# Side-chain changes in a minibinder against an alphaproteobacterial PAS domain protein

The starting design was a minibinder of 66 residues, whose three helices lay against a PAS domain-containing protein from Alphaproteobacteria. None of these binders was made or assayed, and all structures and binding effects are computed predictions.

Target sequence: MGTVALGPLGARLLSSFVSELAPRRIDTASPVSLLDAPENADAIALHDYWQSKRGERPMPDRRDIVPSELVRMLPSVAIIEVIDGGRDFRFRLFGSELATWMGCDRTGQRFSEMQPAPNVDLTPEQVQKRWVDVASGALAAARPIFPKAPVLTSGAVLTMHAVIMPLTAGGSEIEQLFGGAFVTSTPDGN

Starting binder sequence: SILLMKTRQFIAFLEGRGDNMSDAQREFLANSIGLRDAILAGDENATEYYKFMLRQIAPRVEAEEN

Here is the predicted structure of the unmutated complex.
């Protein structure tokens, strides 16, 4: 396959082109539904991974999550730290594909300090509330949740399937939320 | 538009390679042509669909470059 490589010029052109393919912003007025079980193959796989790590416990510990076992999905994965029992949250891991979909890299960012991404018509308070509500809901559920929402304002052309799952982090309390978001061209998750 | 310009540029680059393309590159080219045509038609839904498809294919093309 050596003769099919793009070469340095082709690689630069590809990188430049791909940089223009960022998705249009998610419509924040679009309804989010909570599924009883994941429908998207990658959401199923990430949920199965979480299940495999918990054994007989209600949830795994953060130490049970091994990034080298998740290489294929890691660009779409996030880990959220629970701060002060859920009074705030912080992204500890924020995959590069999520950064593309969300319009910015939020690694290390507190939810209380979140600003809207460029071209998103929301106030800081609105974007913060939306993310706090999702994370607080997952924390309160204390079990995997499976959000599903349209992506883009062009209707139901694309669908985001998410999974958000609790973790302990060396103790008995939920300290982190482990999740992923996977976008597909079909409403049925494939 | 900048998107249209870069879409056309990469199409021309890949088409200039003739039959010397991998399966991933061929798939990427087909969807790039779809993107160009969607933009020219003003079809916003198709435009977003092809942008999504290209983003899904791009890692396979990139993996071939080492």
């Amino acid at each position: 396959m050596g003769t099919v490589a793009l070469g340095p010029l082709g690689a630069r052109l590809l990188s430049s082109f791909v940089s223009e393919l960022a998705p249009r912003r998610i419509d924040t007025a679009s309804p989010v539904s909570l599924l009883d079980a994941p429908e998207n193959a990658d959401a199923i796989a990430l949920h199965d991974y979480w299940q495999s790590k918990r054994g007989e416990r209600p949830m795994p510990d953060r130490r049970d999550i091994v990034p080298s076992e998740l290489v294929r999905m890691l660009p779409s994965v996030a880990i959220i730290e629970v701060i002060d029992g859920g009074r705030d949250f912080r992204f500890r891991l924020f995959g590069s594909e999520l950064a593309t979909w969300m319009g910015c890299d939020r690694t290390g960012q507190r939810f209380s300090e979140m600003q809207p991404a460029p071209n998103v018509d929301l106030t800081p308070e609105q974007v913060q509330k939306r993310w706090v509500d999702v994370a607080s809901g997952a924390l309160a559920a204390a079990r995997p949740i499976f959000p599903k929402a349209p992506v883009l304002t062009s209707g139901a052309v694309l669908t985001m399937h998410a999974v958000i799952m609790p973790l302990t982090a060396g103790g008995s309390e939920i300290e982190q939320l482990f999740g992923g978001a996977f976008v597909t061209s079909t409403p049925d998750g494939n | 538009s900048i998107l249209l310009m870069k879409t056309r540029q990469f199409i021309a680059f890949l088409e200039g390679r003739g039959d010397n393309m991998s399966d991933a590159q061929r798939e990427f080219l087909a969807n790039s042509i779809g993107l160009r045509d969607a933009i020219l038609a003003g079809d916003e839904n198709a435009t977003e669909y092809y942008k999504f498809m290209l983003r899904q294919i791009a890692p396979r093309v990139e993996a071939e470059e080492n």

The binder's first two helices covered the target's Leu13, Leu14 and Phe17, with a salt bridge to Glu20 alongside. Its third helix ran from the target's Trp101 and Val183, past Leu21, to the loop around Leu6. Each variant was built on the best design so far, called the incumbent, and compared with it.

1. The first variant had histidine in place of Ile2, which lay against the target's Glu20 at the start of helix 1. Predicted binding moved neither up nor down, and the starting design remained the incumbent. The histidine only grazed Glu20, suggesting that this peripheral contact contributed little.

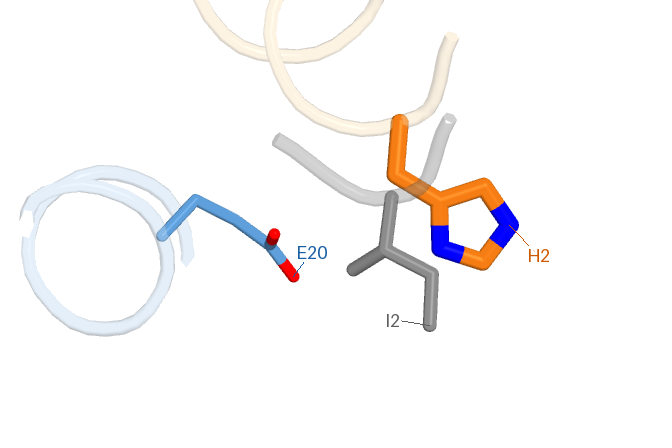
Histidine in place of binder Ile2 beside target Glu20, with the old side chain gray, the new one orange and the target blue. Here and below, any dashes link polar atoms that lie close in one sampled model; some don't hold up in repeat predictions, and the text doesn't count them.

2. Alanine was put in place of Glu65, which ended helix 3 against the target's Ala5 and Leu6 and hydrogen-bonded to the backbone of Leu6 and Gly7. Modelled binding was preserved, and the incumbent stayed. Alanine gave up the hydrogen bonds but touched target Leu6 and Ala11, so nonpolar contact may have compensated.

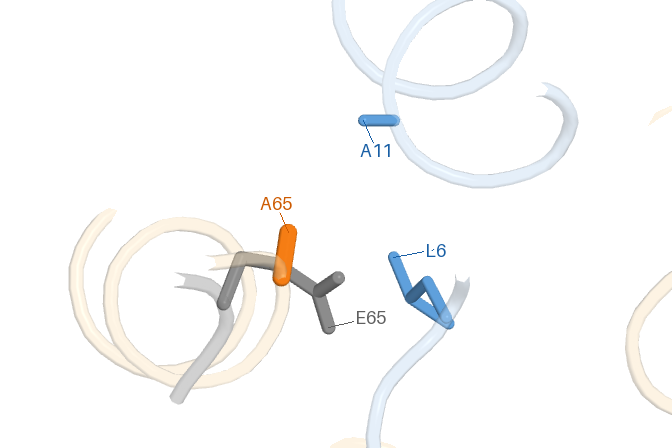
Alanine in place of binder Glu65, overlaid near target Leu6 and Ala11.

3. Leucine in place of Glu62 altered a helix 3 residue that just reached the target's Leu14 and Val18. It was predicted to leave affinity about level and was not retained. The leucine settled against target Leu14, a chemically suitable partner, but binder Phe13 lost contact with target Leu9, possibly offsetting any gain.

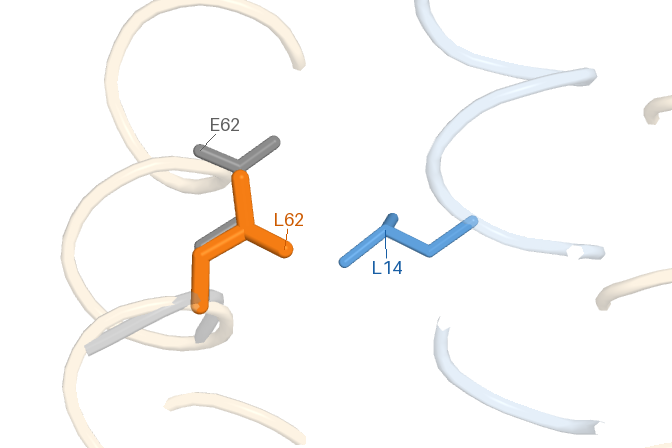
Leucine in place of binder Glu62, overlaid beside target Leu14.

4. Glutamine was introduced in place of Met21, a loop residue that brushed the target's Val4. The binder became neither tighter nor weaker in the prediction, so the incumbent stood. Glutamine made the same faint contact, and the position was probably too peripheral for polarity to matter.

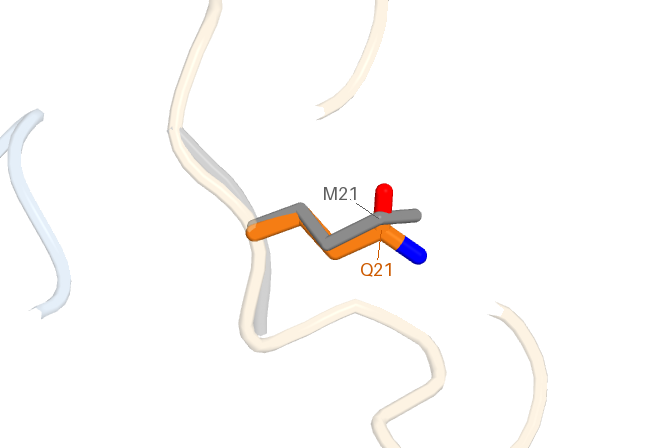
Glutamine in place of binder Met21 in overlay, with no target residue near enough to show.

5. The next variant carried tyrosine in place of Phe10, whose ring in helix 1 rested on the target's Leu13, Leu14 and Phe17. Its modelled interaction was weaker than the incumbent's, and it was discarded. No reliable binding pose emerged. Tyrosine adds only a hydroxyl, which would probably be crowded or short of hydrogen-bond partners in this hydrophobic patch.

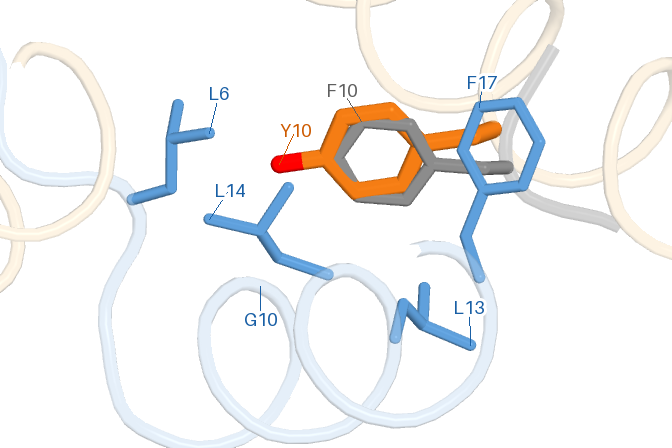
Tyrosine in place of binder Phe10 among target Leu6, Gly10, Leu13, Leu14 and Phe17.

6. Histidine in place of Tyr49 changed a helix 3 side chain that touched the target's Ser185. This made no clear difference to predicted complex formation and was not kept. Histidine held no consistent target contact, so the contact with Ser185 appeared dispensable.

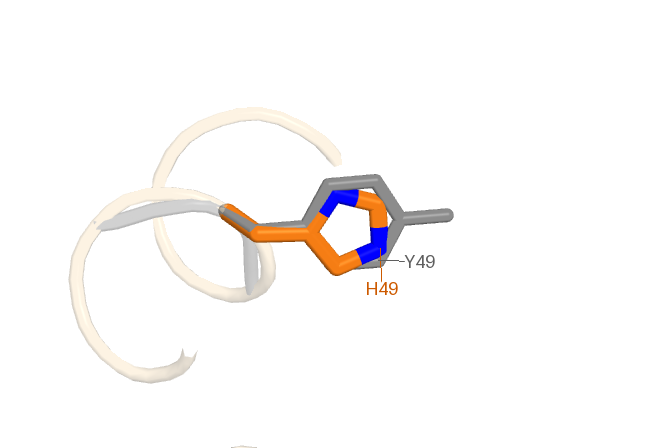
Histidine in place of binder Tyr49 in overlay, with no target residue within drawing range.

7. This variant combined asparagine in place of Lys6, lysine in place of Glu48 and arginine in place of Glu64. Lys6 had lain on the target's Phe17, hydrogen-bonded to Ser16 and formed the salt bridge with Glu20. In helix 3, Glu48 had skimmed target Pro23, Arg24 and Leu158, and Glu64 had skimmed Ala5. Predicted binding fell sharply, and the variant was rejected with its pose unresolved. Asparagine cannot form a salt bridge, and the new lysine might repel target Arg24, but neither effect was isolated.

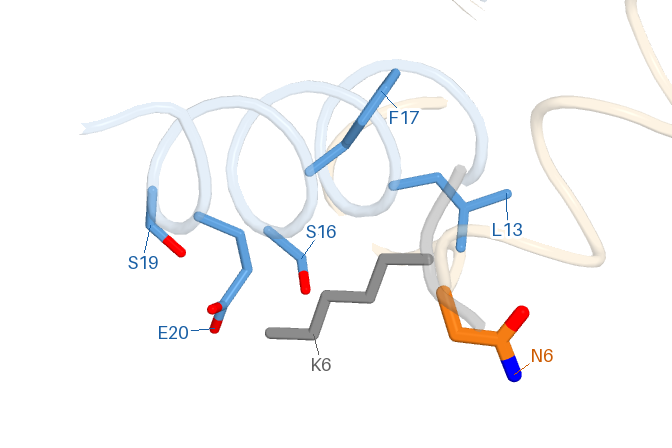
Asparagine in place of binder Lys6, laid onto the earlier pose near target Ser16, Phe17 and Glu20.

8. Valine was put in place of Gln25, which reached from helix 2 to touch the target's Leu6 and hydrogen-bond to the backbone of Val4. Computed binding was maintained, leaving the incumbent unchanged. Valine lost the hydrogen bond and scarcely reached Leu6. However, binder Arg17 gained a hydrogen bond to the backbone of target Leu6 and binder Asp19 met Val4, so neighbours may have made up the loss.

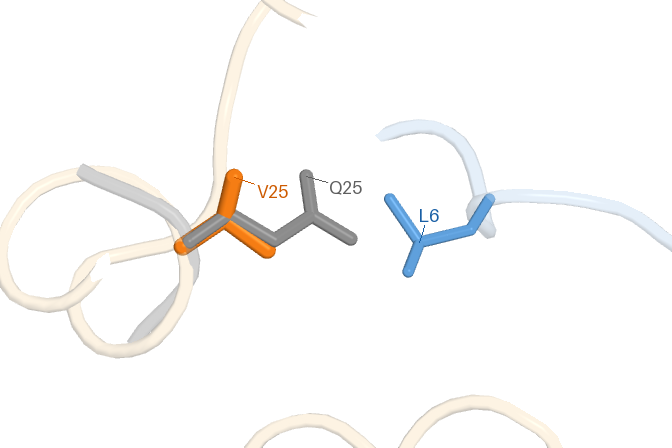
Valine in place of binder Gln25, overlaid near target Leu6.

9. Histidine in place of Leu35 altered a helix 2 contact with the target's Phe17. It was predicted to reduce affinity and was dropped. The complex could not be modelled with confidence, but a polar ring plausibly suited this hydrophobic surface less well than leucine.

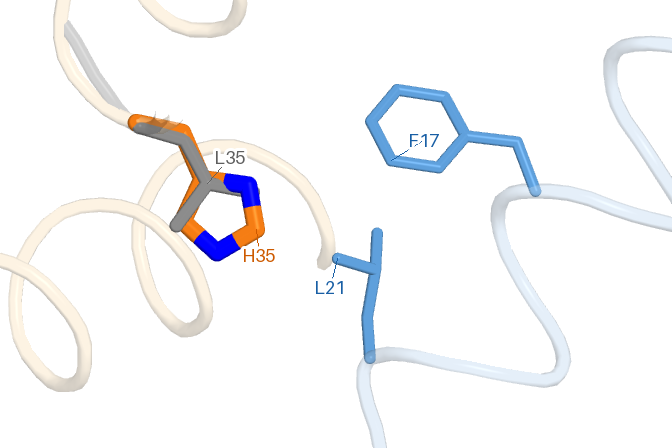
Histidine in place of binder Leu35, laid onto the earlier pose near target Phe17 and Leu21.

10. Tyrosine was introduced in place of Thr7, a helix 1 residue that also bordered the target's Phe17. The result was a weaker predicted binder with no dependable pose, and the incumbent stayed. The large ring may not have fitted where threonine had.

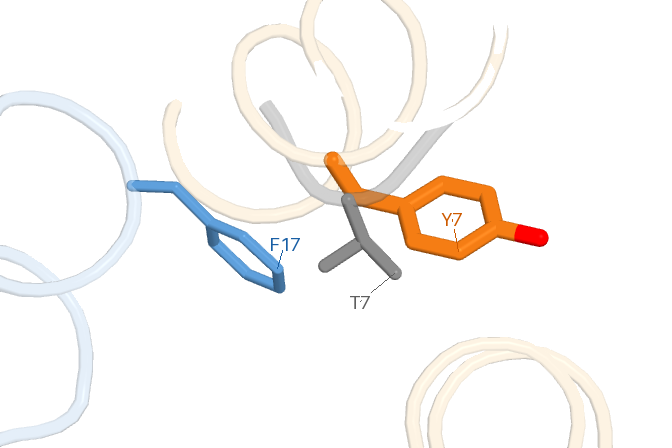
Tyrosine in place of binder Thr7, laid onto the earlier pose beside target Phe17.

11. Another variant carried proline in place of Lys51, which extended from helix 3 to the target's Leu21 and hydrogen-bonded to the backbone of Ala22. Its modelled interaction matched the incumbent's, and it was not adopted. Proline kept the Leu21 contact, while the hydrogen bond disappeared, as did a salt bridge between binder Arg55 and target Glu97. Neither seemed essential, although the contacts did not explain how the helix tolerated proline.

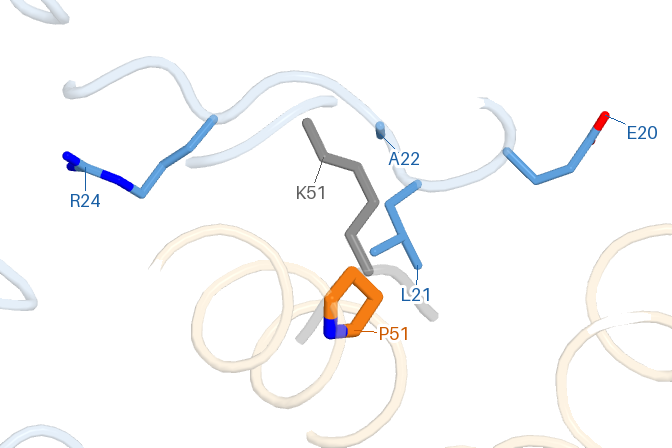
Proline in place of binder Lys51 near target Glu20, Leu21, Ala22 and Arg24.

12. Leucine in place of Phe13, tryptophan in place of Gln25 and asparagine in place of Phe28 were tried together. Phe13, in helix 1, had covered the target's Leu6, Leu9, Gly10 and Leu13. In helix 2, Gln25 had met target Val4 and Leu6, and Phe28 had rested on Leu14 and Phe17. The consequence was a large loss of predicted binding, and the set was discarded. No trustworthy pose was obtained. Polar asparagine on the hydrophobic patch was one plausible cause and the bulk of tryptophan another, but the mutations could not be separated.

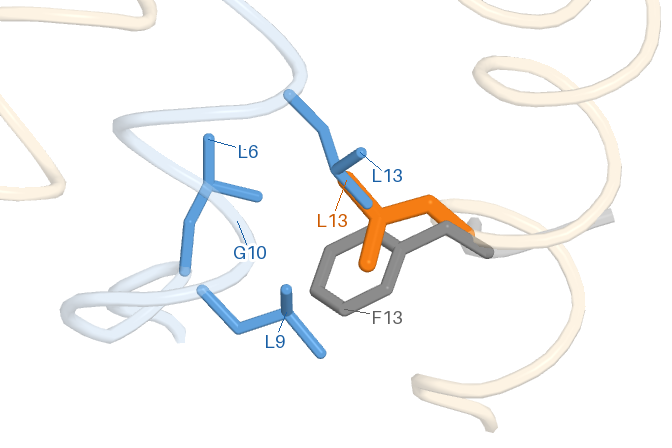
Leucine in place of binder Phe13, laid onto the earlier pose near target Leu6, Leu9, Gly10 and Leu13.

13. This variant had isoleucine in place of both Lys6 and Thr7, and leucine in place of Phe52. The first two had flanked the target's Phe17, with Lys6 also bonding to Ser16 and Glu20, while Phe52 in helix 3 had touched target Trp101, Val183 and Thr184. Predicted binding declined, the pose was uncertain, and the incumbent remained. As in variant 7, losing the lysine's polar contacts may have contributed, though the other mutations could equally have been responsible.

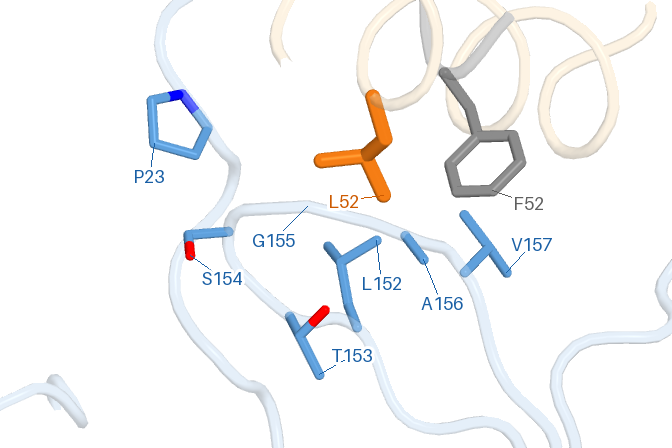
Leucine in place of binder Phe52 near target Pro23 and the stretch from Leu152 to Val157.

14. Leucine in place of Phe13 was next combined with asparagine in place of Lys51 and isoleucine in place of Phe52. The old residues had contacted, respectively, the target's Leu6 to Leu13 region, its Leu21 and Ala22, and its Trp101, Val183 and Thr184. Modelled binding was greatly improved, and this variant became the incumbent with all three mutations. Binder Leu13 touched only target Leu13, while binder Phe10 and Arg17 now packed against target Leu6. Asn51 preserved the Leu21 contact and the Ala22 hydrogen bond and added target Arg24. Ile52 sat among target Arg24, Ile26, Trp101 and Thr153. Compact side chains may have seated helix 3 better, but no single mutation could be credited. The leucine shared with variant 12 was evidently acceptable in this company.

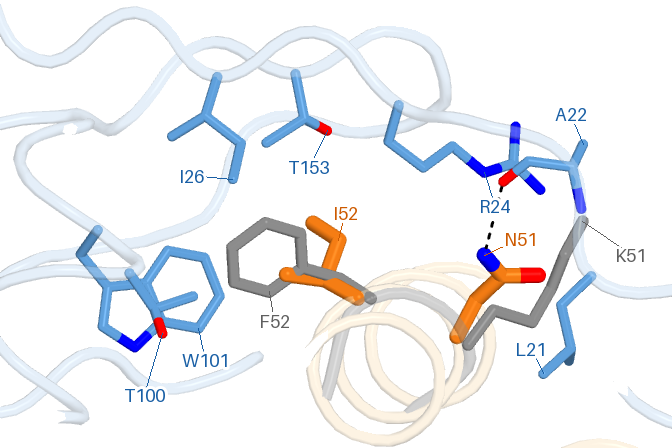
Isoleucine in place of binder Phe52 and asparagine in place of Lys51, overlaid near target Leu21, Ala22, Arg24, Ile26, Trp101 and Thr153.

15. Arginine was put in place of Leu35, which still leaned on the target's Phe17. Compared with the new incumbent, this was predicted to lower affinity and was rejected. Arginine reached target Phe17 and Leu21, but binder Ile2 lost contact with Glu20, Leu3 lost Phe17, and Asn51 lost its hydrogen bond to Ala22. Together with variant 9, this suggested that polar or charged groups were poorly accommodated here.

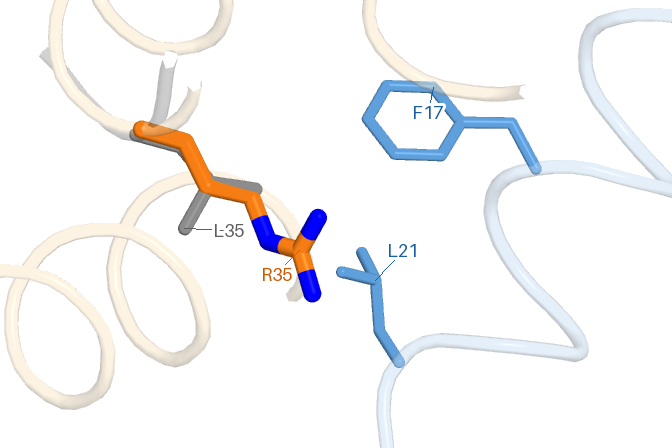
Arginine in place of binder Leu35 beside target Phe17 and Leu21.

16. Phenylalanine was introduced in place of Val61, which touched the target's Leu14 from late in helix 3. The binder became tighter in the prediction, and the mutation was carried forward in a new incumbent. The ring contacted both Leu6 and Leu14 of the target, probably filling hydrophobic space that valine had left open.

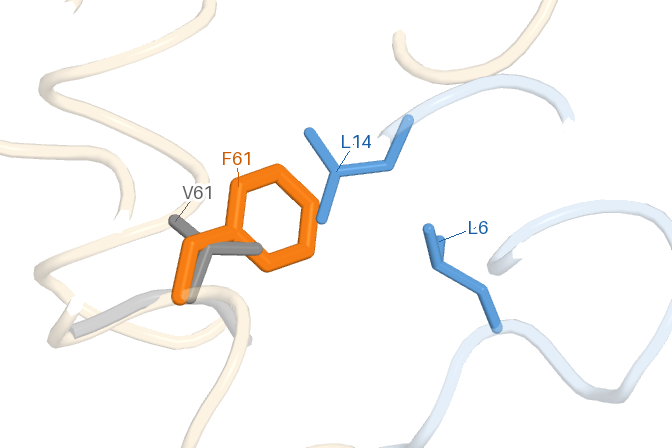
Phenylalanine in place of binder Val61 beside target Leu6 and Leu14.

17. The next variant carried lysine in place of Met53, a helix 3 residue then lying against the target's Glu97 and Trp101. Its computed interaction was about equal to the incumbent's, and it was not kept. Lysine formed a salt bridge with Glu97 but gave up Trp101. Binder Glu27 also came near the like-charged Glu97, and binder Glu48 lost a hydrogen bond to the backbone of target Ser154, so gains and losses may have cancelled.

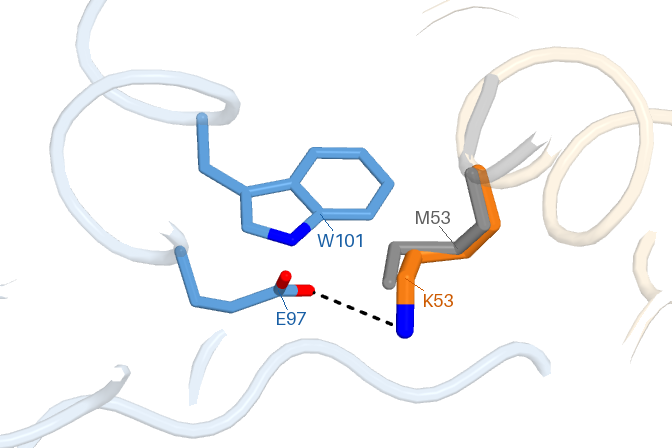
Lysine in place of binder Met53 near target Glu97 and Trp101.

18. Aspartate in place of Phe10 was combined with glutamate in place of Ser32 and threonine in place of Asn45. Phe10 had contacted the target's Leu6, Leu13, Leu14 and Phe17. Ser32 in helix 2 had grazed target Phe17, and Asn45 in helix 3 had hydrogen-bonded to the backbone of Ser185. The set caused a large loss in predicted complex formation and was discarded. No credible pose was found. Placing negative charge on the hydrophobic patch was the likeliest explanation, consistent with the sensitivity seen in variant 5, though the individual effects were unknown.

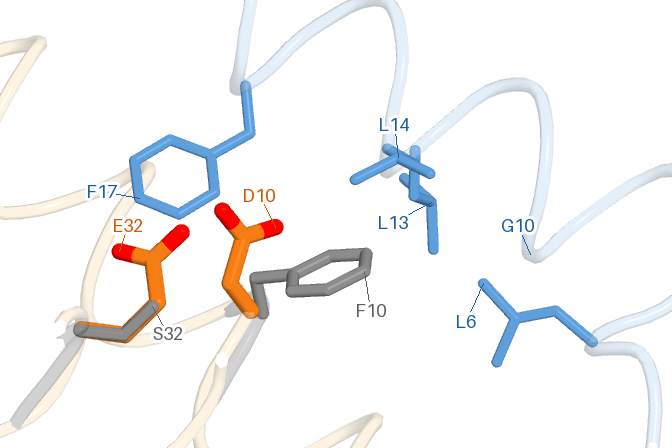
Aspartate in place of binder Phe10 and glutamate in place of Ser32, laid onto the earlier pose near target Leu6, Leu13, Leu14 and Phe17.

The best design overall was variant 16, with leucine in place of Phe13, asparagine in place of Lys51, isoleucine in place of Phe52 and phenylalanine in place of Val61. Its interface was modelled with confidence, and it was predicted to bind far better than the starting design.

Final binder sequence: SILLMKTRQFIALLEGRGDNMSDAQREFLANSIGLRDAILAGDENATEYYNIMLRQIAPRFEAEEN

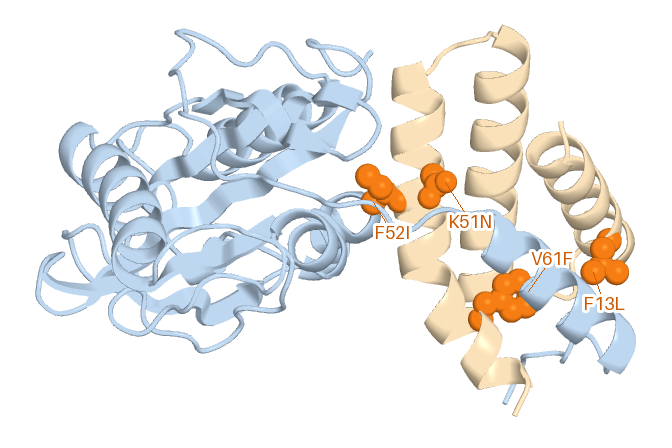
The final complex, with the target pale blue, the binder pale orange and the mutated side chains as orange spheres.

The predictions favored, above all, nonpolar coverage of the target's Leu6, Leu13, Leu14 and Phe17. The binder supplied it with phenylalanine at positions 10, 28 and 61 and leucine at 35, while the small Thr7 bordered Phe17. In helix 3, Asn51 and Ile52 were favored as a set with binder Leu13, placing a hydrogen-bond donor by the backbone of target Ala22 and a branched hydrophobe by target Ile26 and Trp101. Binder Lys6 opposite target Glu20 and binder Glu48 opposite target Arg24 appeared worth keeping, although both were changed only in combinations.

The predictions disfavored a hydroxyl or, probably, a charge at binder position 10, polar or charged residues at 35, and a bulky ring at 7. The single mutations tried at positions 2, 21, 25, 49, 62 and 65 made little difference, and a salt bridge to target Glu97 brought no net predicted gain when it came at the cost of contact with Trp101.